Biochemist: Which surface does this 86-residue minibinder cover? Its target is the MTTase N-terminal domain of RimO, the ribosomal protein uS12 methylthiotransferase of Prochlorococcus marinus.

Target: SKVAFSHVGCEKNLVDTEHMQGLLDKEGYEVDSNINDANVVVVNTCSFIETAREESIRKILEYTNQGKEVIVAGCMAQHFKDELIREIPEIKGLVGTGDYQKIAKVLDRVEQ

Starting binder: HHESEKIIELLKEFRKLIKKLRRKRKEGSDKDEIKEFIKQIRKIADALAENMTGPYSRRAIRVFFAIILKIARERPEKDAEEEEDN

In silico complex, binder last:
Amino acid sequence: SKVAFSHVGCEKNLVDTEHMQGLLDKEGYEVDSNINDANVVVVNTCSFIETAREESIRKILEYTNQGKEVIVAGCMAQHFKDELIREIPEIKGLVGTGDYQKIAKVLDRVEQ
Amino acid sequence: HHESEKIIELLKEFRKLIKKLRRKRKEGSDKDEIKEFIKQIRKIADALAENMTGPYSRRAIRVFFAIILKIARERPEKDAEEEEDN
């Protein structure tokens, strides 16, 4: 399966995105830079500032509206899990900032 | 394009109110003042929802306000306080 990443905003999020991409590559997932080609999108979110939270929410909803399998990672998954699940039940998985190493396991569940 | 301009202005006003809310929380404003301020933020959210089309735009606003309410209820931003909570 093809997995694409969409990240919001900060240098730390970019480093975490690259870390998760490396983990998935080792597990045999095809990581694709073109979101349009991917069935699964991991949105690595930022919650430090208001505009980053807005952008994170917009991207999550845009990809779910496109029919993508969306996994939410990063600060918003860590701090606002309950709010995200309640308001966007279509989310297929969440990976908090302490759990990036679990990204492959989460993707295995989504692909069932 | 008039709808887009109104949405942009409402987002600017929203950002100003959020910044002011954070400041009032740090200053220790009383609960009634905070509640009144949250009502002003809610009015902006309602105006945004009325001017957006499609269920996903309205959902974005609802998600955003659920998050804002959590932030407003729990505590100020840690880095702005320099206070250790551990």
């Amino acid at each position: 399966s093809k997995v694409a990443f969409s990240h919001v905003g900060c240098e730390k999020n970019l480093v975490d995105t690259e870390h998760m991409q490396g983990l998935l590559d080792k597990e045999g997932y095809e990581v694709d830079s073109n979101i349009n080609d991917a069935n699964v999108v991991v949105v690595n979110t930022c919650s430090f500032i208001e505009t980053a939270r807005e952008e994170s929410i917009r991207k999550i909803l845009e990809y779910t509206n496109q029919g993508k399998e969306v996994i939410v990672a990063g600060c918003m998954a860590q701090h606002f899990k309950d709010e995200l699940i309640r308001e966007i039940p279509e989310i297929k998985g969440l990976v908090g900032t302490g759990d990036y190493q679990k990204i492959a396991k989460v993707l295995d569940r989504v692909e069932q | 394009h008039h709808e887009s301009e109104k949405i942009i202005e409402l987002l600017k006003e929203f950002r100003k109110l959020i910044k002011k809310l954070r400041r009032k929380r740090k200053e220790g404003s009383d609960k009634d003042e905070i509640k009144e301020f949250i009502k002003q933020i809610r009015k902006i959210a309602d105006a945004l929802a009325e001017n957006m089309t499609g269920p996903y735009s309205r959902r974005a606003i609802r998600v955003f306000f659920a998050i804002i309410l959590k932030i407003a209820r729990e505590r100020p931003e840690k880095d702005a306080e320099e206070e250790e909570d551990n």

Structural biologist: A patch of helices and loops mixing hydrophobic and charged side chains. Every structure and effect here comes from computational prediction, not measurement. Each mutant is compared with the parent sequence, the best so far, and only improvements are carried forward.

Biochemist: Should Arg62 to Ile with Lys70 to Tyr go into affinity maturation?

Structural biologist: The starting binder has no reliable placement, so its contacts are unknown. No; predicted binding weakens. The mutant is also unplaced, leaving the cause unclear.

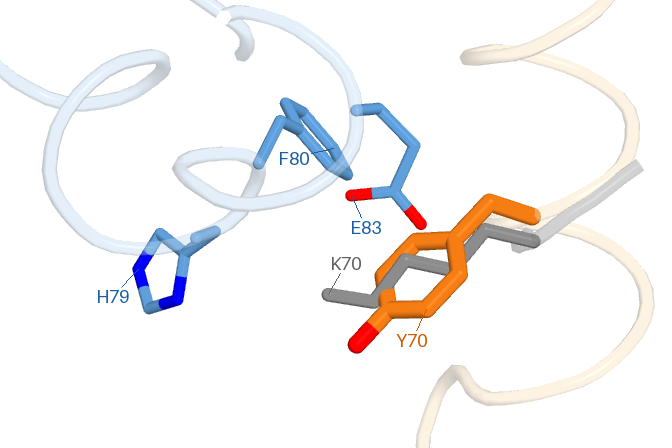
Lys70 to Tyr near target His79, Phe80 and Glu83, with the old side chain gray, the new orange and target residues blue. Here and below, any dashes link polar atoms that lie close in one sampled model; the discussion ignores those that don't recur across predictions.

Biochemist: Lys43 to Arg, Ile67 to Val and Ile71 to Gln: tighter, looser or the same?

Structural biologist: About the same, as modelled, with no trustworthy contacts before or after.

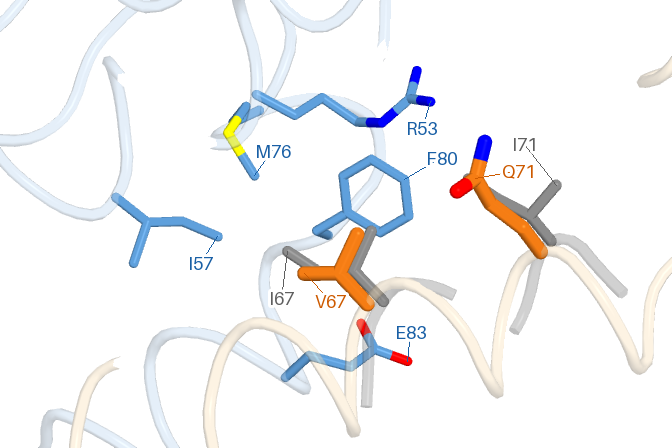
Ile67 to Val and Ile71 to Gln near target Arg53, Ile57 and Phe80.

Biochemist: How do Phe64 to Tyr and Lys78 to Gln affect the favourability of binding?

Structural biologist: It is predicted to stay about level, and the binder's position remains uncertain.

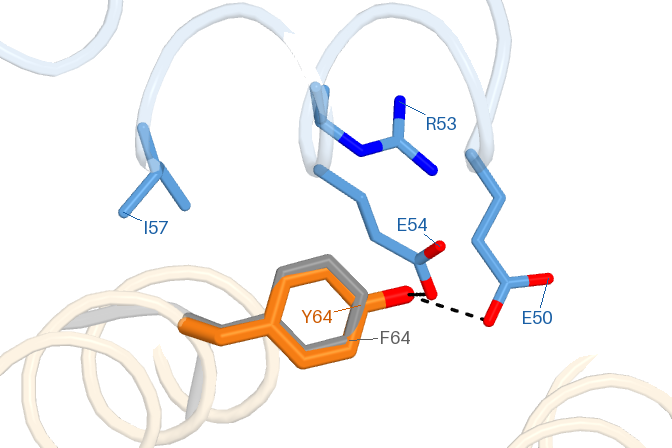
Phe64 to Tyr near target Glu50, Glu54 and Ile57.

Biochemist: Do Tyr56 to Phe and Ala60 to Phe improve affinity?

Structural biologist: Yes, predicted affinity improves, and this becomes the parent sequence. The binder now docks convincingly through its third helix, Phe56 against target Leu61 and Glu62, Phe60 against target Glu54, Ile57, Arg58 and Leu61. Covering that isoleucine and leucine probably helps, though neither mutation is tested alone.

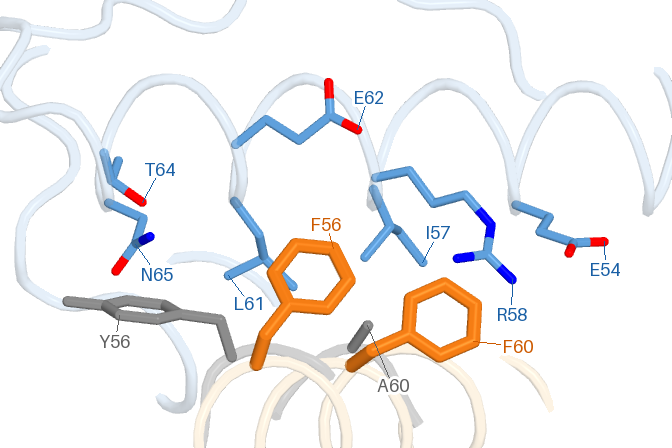
Tyr56 to Phe and Ala60 to Phe near target Ile57, Arg58 and Leu61.

Biochemist: Should Arg59 to Phe with Asn86 to Gln go forward?

Structural biologist: Arg59 touches target Leu61, hydrogen-bonds to the Glu87 backbone and pairs with Glu90; Asn86 grazes target Ile49. No; predicted binding falls sharply. The docking becomes unreliable, perhaps because phenylalanine cannot supply that side-chain hydrogen bond.

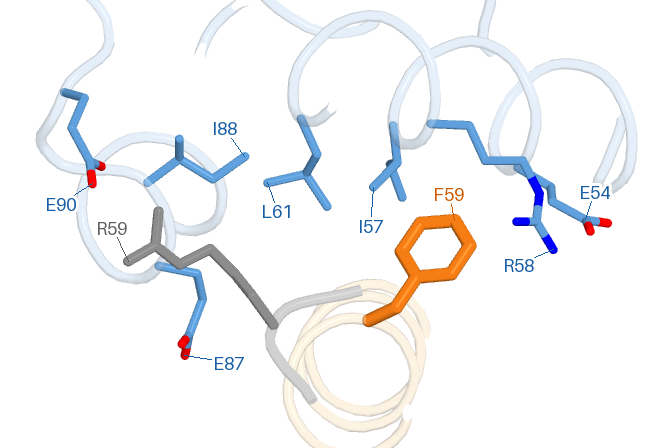
Arg59 to Phe, overlaid on the parent's pose, near target Leu61, Glu87 and Glu90.

Biochemist: Your verdict on Phe60 to Asp with Ile71 to Asp?

Structural biologist: Phe60 covers the patch around target Ile57, and Ile71 meets target Arg53 and Phe80. Far looser, by prediction. No dependable placement remains, plausibly because burying carboxylates against hydrophobic side chains is costly.

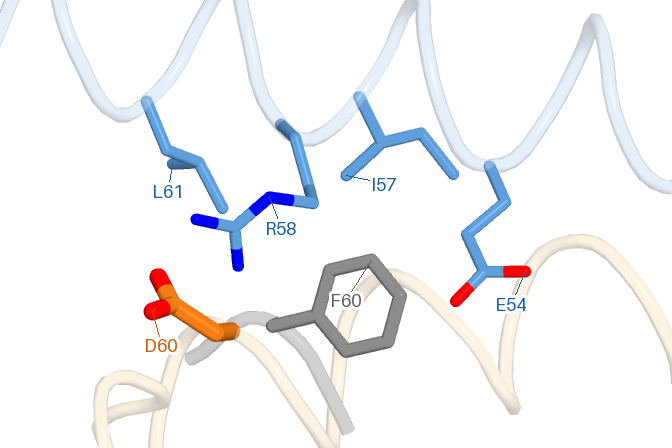
Phe60 to Asp near target Glu54, Ile57, Arg58 and Leu61.

Biochemist: What happens to favourability with Ile7 to Val, Phe60 to Val and Phe64 to Trp?

Structural biologist: Ile7 has no steady partner, Phe60 covers that same patch, and Phe64 lies against target Glu50, Glu54 and Ile57. Computed favourability rises, so all three stay. Trp64 keeps those neighbours and adds a hydrogen bond to Glu50, Val60 touches target Arg58 and Leu61, and Val7 remains uninvolved. Binder Arg15 gains a salt bridge to target Glu54. A smaller residue at 60 may make room for the indole one turn away.

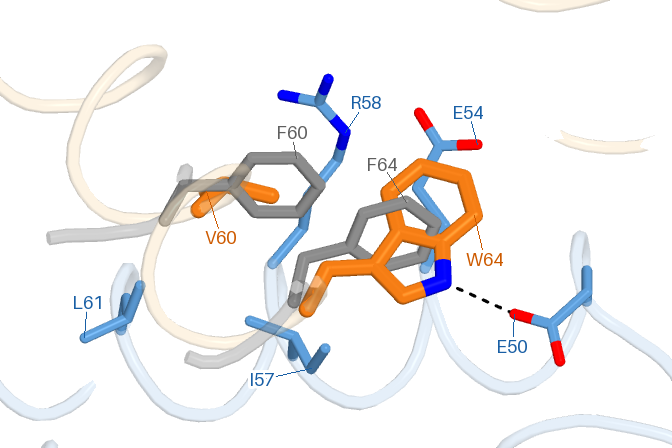
Phe60 to Val and Phe64 to Trp near target Glu50, Ile57 and Leu61.

Biochemist: Is affinity better with Ile18 to Val and Ile71 to His?

Structural biologist: Ile18 touches target Glu50; Ile71, target Arg53 and Phe80. No, predicted affinity is steady. Both replacements keep those partners, which may explain the tolerance, but a new hydrogen bond from His71 to target Arg53 brings no net gain.

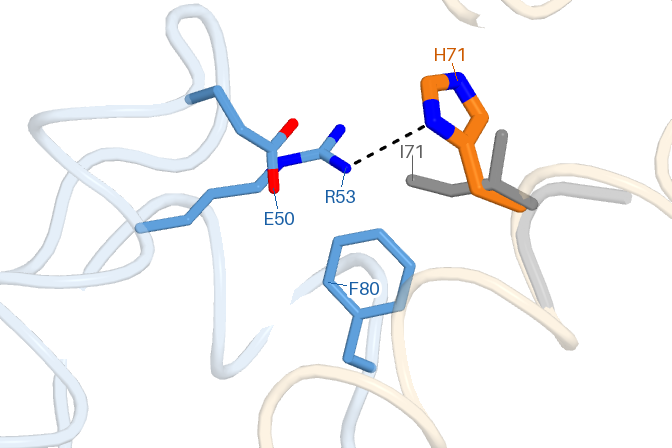
Ile71 to His near target Glu50, Arg53 and Phe80.

Biochemist: Should we adopt Arg15 to Asn, Phe56 to Tyr and Glu82 to Gln?

Structural biologist: Arg15 pairs with target Glu54, Phe56 rests on target Arg58, Leu61 and Glu62, and Glu82 has no regular contact. No; modelled binding suffers. Asn15 only brushes target Glu50, Tyr56 shifts to hydrogen-bond with target Asn65, and Gln82 stays free. The lost salt bridge or lost packing could be responsible.

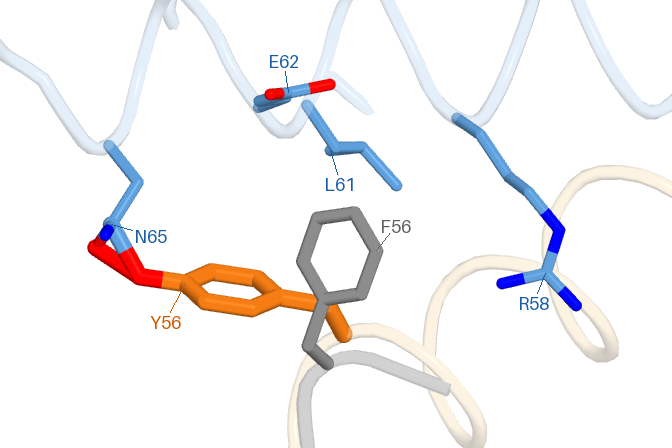
Phe56 to Tyr near target Leu61, Glu62 and Asn65.

Biochemist: Val60 to Phe with Ile67 to Val: tighter, looser or unchanged?

Structural biologist: Val60 touches target Arg58 and Leu61; Ile67, target Ile57, Met76 and Phe80. Looser, in the prediction. Phe60 reaches target Glu54 and Ile57 but leaves Leu61, while Val67 loses target Ile57. The bulk seems less well distributed along the helix.

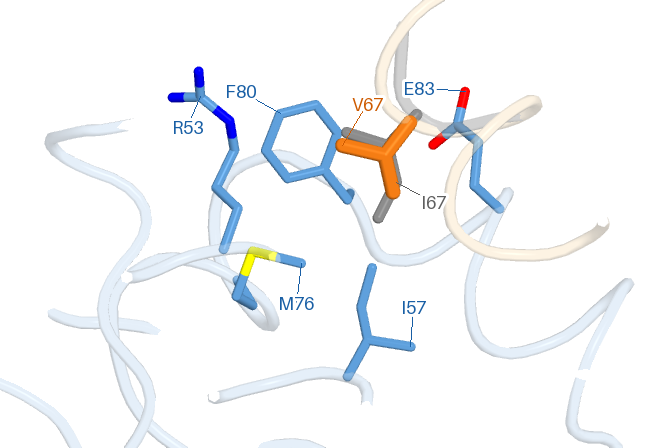
Ile67 to Val near target Ile57, Met76 and Phe80.

Biochemist: How does favourability respond to Phe56 to Tyr with Ala66 to Asp?

Structural biologist: Phe56 sits on target Arg58, Leu61 and Glu62, and Ala66 on target Glu87. Predicted favourability goes down. Tyr56 again trades its packing for target Asn65. Asp66 pairs with target Arg86 but lies near Glu87, so repulsion may add to the cost.

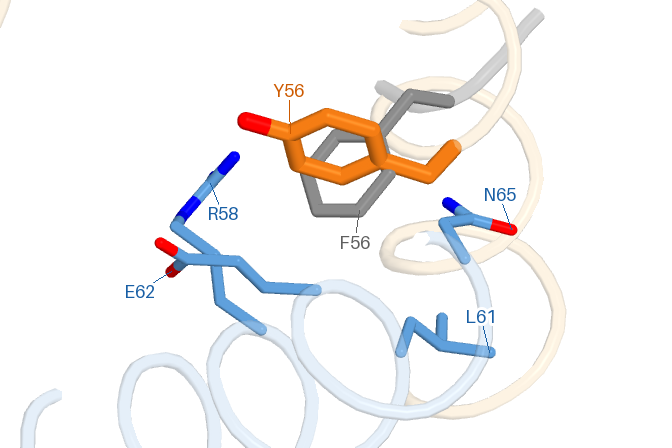
Phe56 to Tyr near target Arg58, Leu61 and Asn65.

Biochemist: Do Arg59 to His, Phe65 to Met and Glu74 to Met raise affinity?

Structural biologist: Only Arg59 has steady contacts, with target Leu61, Glu87 and Glu90. Yes, expected affinity rises, and all three join the parent sequence. His59 keeps the Leu61 contact and the Glu87 backbone bond, so the Glu90 salt bridge looks dispensable. Neither methionine engages steadily here, while binder Arg62 now pairs with target Glu87. The contacts don't single out a cause.

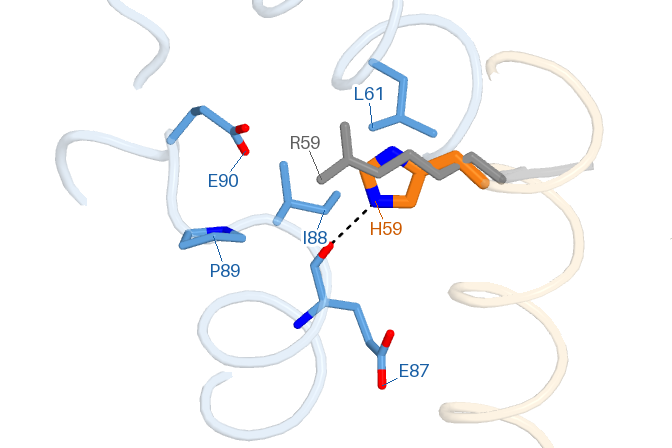
Arg59 to His near target Leu61, Glu87 and Glu90.

Biochemist: Do Trp64 to Tyr, Ile67 to Val and Ile71 to His belong in affinity maturation?

Structural biologist: Trp64 meets target Glu50, Glu54 and Ile57; both isoleucines touch target Phe80, and Ile67 also reaches Ile57. No; predicted binding is much weaker. Tyr64 and His71 hydrogen-bond to target Glu50 and Arg53 respectively, but binder Val60 and Val67 both miss target Ile57. Polar bonds apparently fail to offset thinner packing.

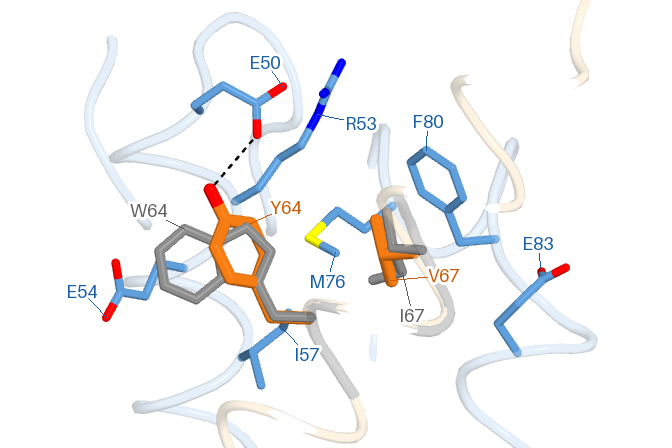
Trp64 to Tyr and Ile67 to Val near target Glu50, Ile57 and Phe80.

Biochemist: Your call on Arg22 to Met with Trp64 to Tyr?

Structural biologist: Arg22 bonds to the backbone of target Phe48, close to the like-charged Arg53; Trp64 bonds to target Glu50. About the same, as computed. Met22 leans on Glu50, and Tyr64 bonds to its backbone. Either tyrosine is adequate here or relieved repulsion masks its cost.

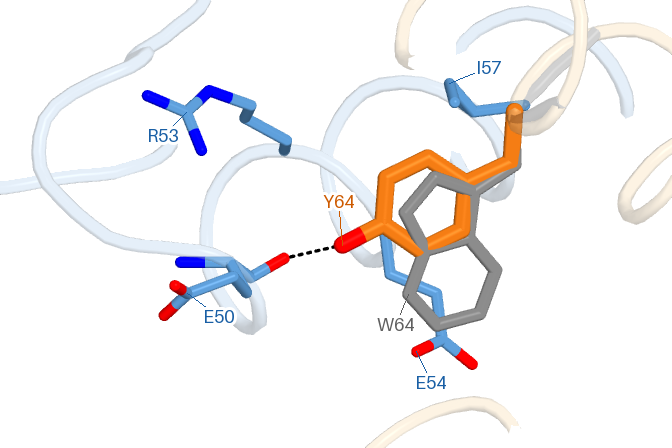
Trp64 to Tyr near target Glu50, Arg53 and Ile57.

Biochemist: How is favourability affected by Leu11 to Lys, Val60 to Phe and Ile67 to Val?

Structural biologist: Leu11 has no steady partner, Val60 touches target Ile57, Arg58 and Leu61, and Ile67 spans target Ile57 and Phe80. Modelled favourability drops steeply. Lys11 puts positive charge near target Arg58, Phe60 loses target Leu61, and Val67 loses target Ile57. All three may contribute.

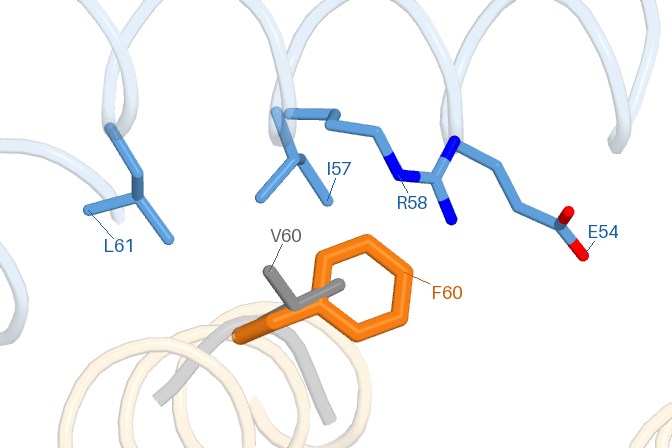
Val60 to Phe near target Ile57, Arg58 and Leu61.

Biochemist: Does Val60 to Phe with Trp64 to Tyr improve affinity?

Structural biologist: Val60 spans target Ile57, Arg58 and Leu61, while Trp64 bonds to target Glu50. No, predicted affinity drops. Phe60 again misses Leu61 and Tyr64 loses Glu50, suggesting that valine and tryptophan fit better together.

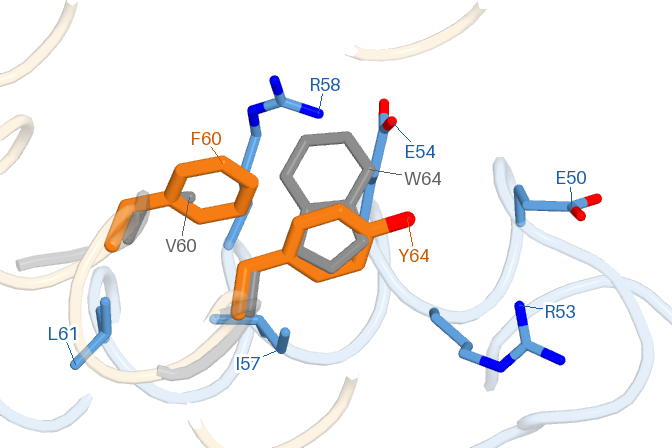
Val60 to Phe and Trp64 to Tyr near target Glu50, Ile57 and Leu61.

Biochemist: Should Trp64 to Tyr with Ile67 to Leu be taken forward?

Structural biologist: Trp64 contacts target Glu50, Glu54 and Ile57; Ile67, target Ile57 and Phe80. No; binding is predicted to be far weaker. The replacements keep all those partners, so contacts don't explain it. Isoleucine's branching may matter, but that mutation isn't isolated.

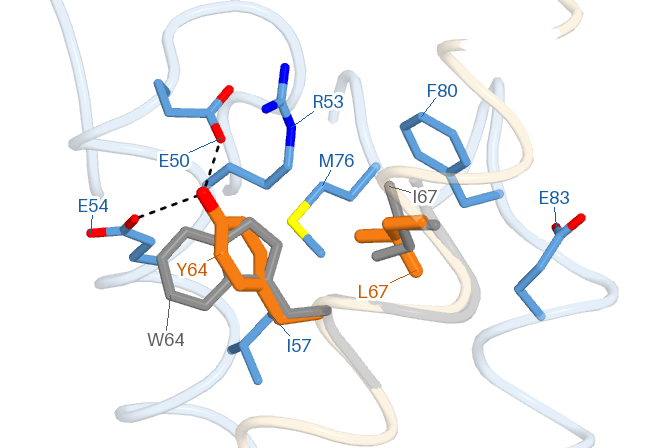
Trp64 to Tyr and Ile67 to Leu near target Glu50, Ile57 and Phe80.

Biochemist: Ala49 to Leu with Asp79 to Met: tighter, looser or the same?

Structural biologist: Neither residue consistently touches the target. Tighter, by prediction, and both are kept. The replacements make no steady contact either, but binder Glu82 now hydrogen-bonds to target Ser47, pairs with Arg53 and rests on Phe80, while binder Arg62 loses its salt bridge. The effect may be indirect, through repositioning of the fourth helix.

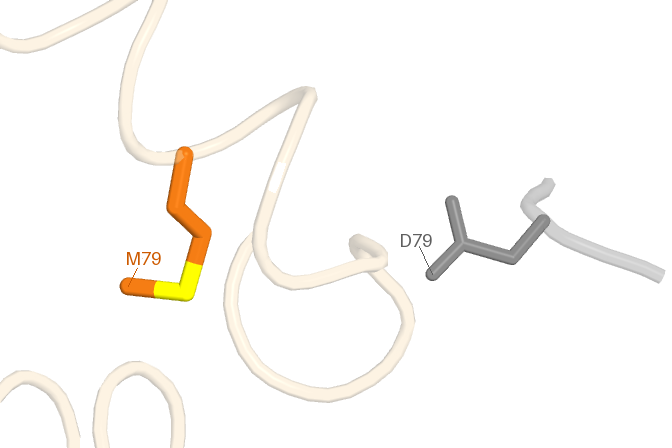
Asp79 to Met, with the old binder overlaid on the new pose and no target residue close enough to draw.

Biochemist: Which design is best overall?

Structural biologist: That mutant, predicted to bind far better than the start and with a confidently modelled interface: HHESEKVIELLKEFRKLIKKLRRKRKEGSDKDEIKEFIKQIRKIADALLENMTGPFSRHVIRVWMAIILKIARMRPEKMAEEEEDN

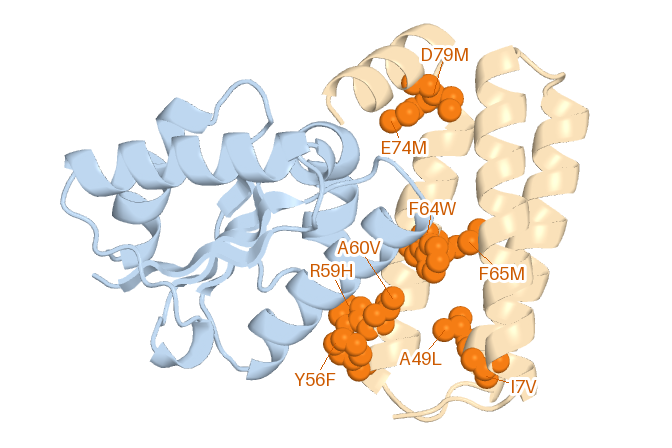
The final complex, with the target pale blue, the binder pale orange and side chains that differ from the start as orange spheres.

Biochemist: So what does this target want from a binder?

Structural biologist: The predictions favor a mostly hydrophobic helix face over target Ile57, Leu61 and Phe80. On the binder, that means phenylalanine at 56, compact valines at 60 and 63, tryptophan at 64 bonding to target Glu50, and isoleucine at 67, with Ile71 and Met74 against target Phe80. Position 59 seems to need a hydrogen-bond donor for the target's Glu87 backbone. Around this core, binder Arg15, Lys70 and Glu82 pair with target Glu54, Glu83 and Arg53 respectively, and binder Asp85 and Asn86 add hydrogen bonds.

They disfavor aspartate on the hydrophobic face, new like charges near target Arg58 or Glu87, tyrosine at 56, a return to phenylalanine at 60, and valine or leucine at 67. Tyrosine at 64 at best breaks even. Because the mutations come in groups, each single-position preference remains an inference.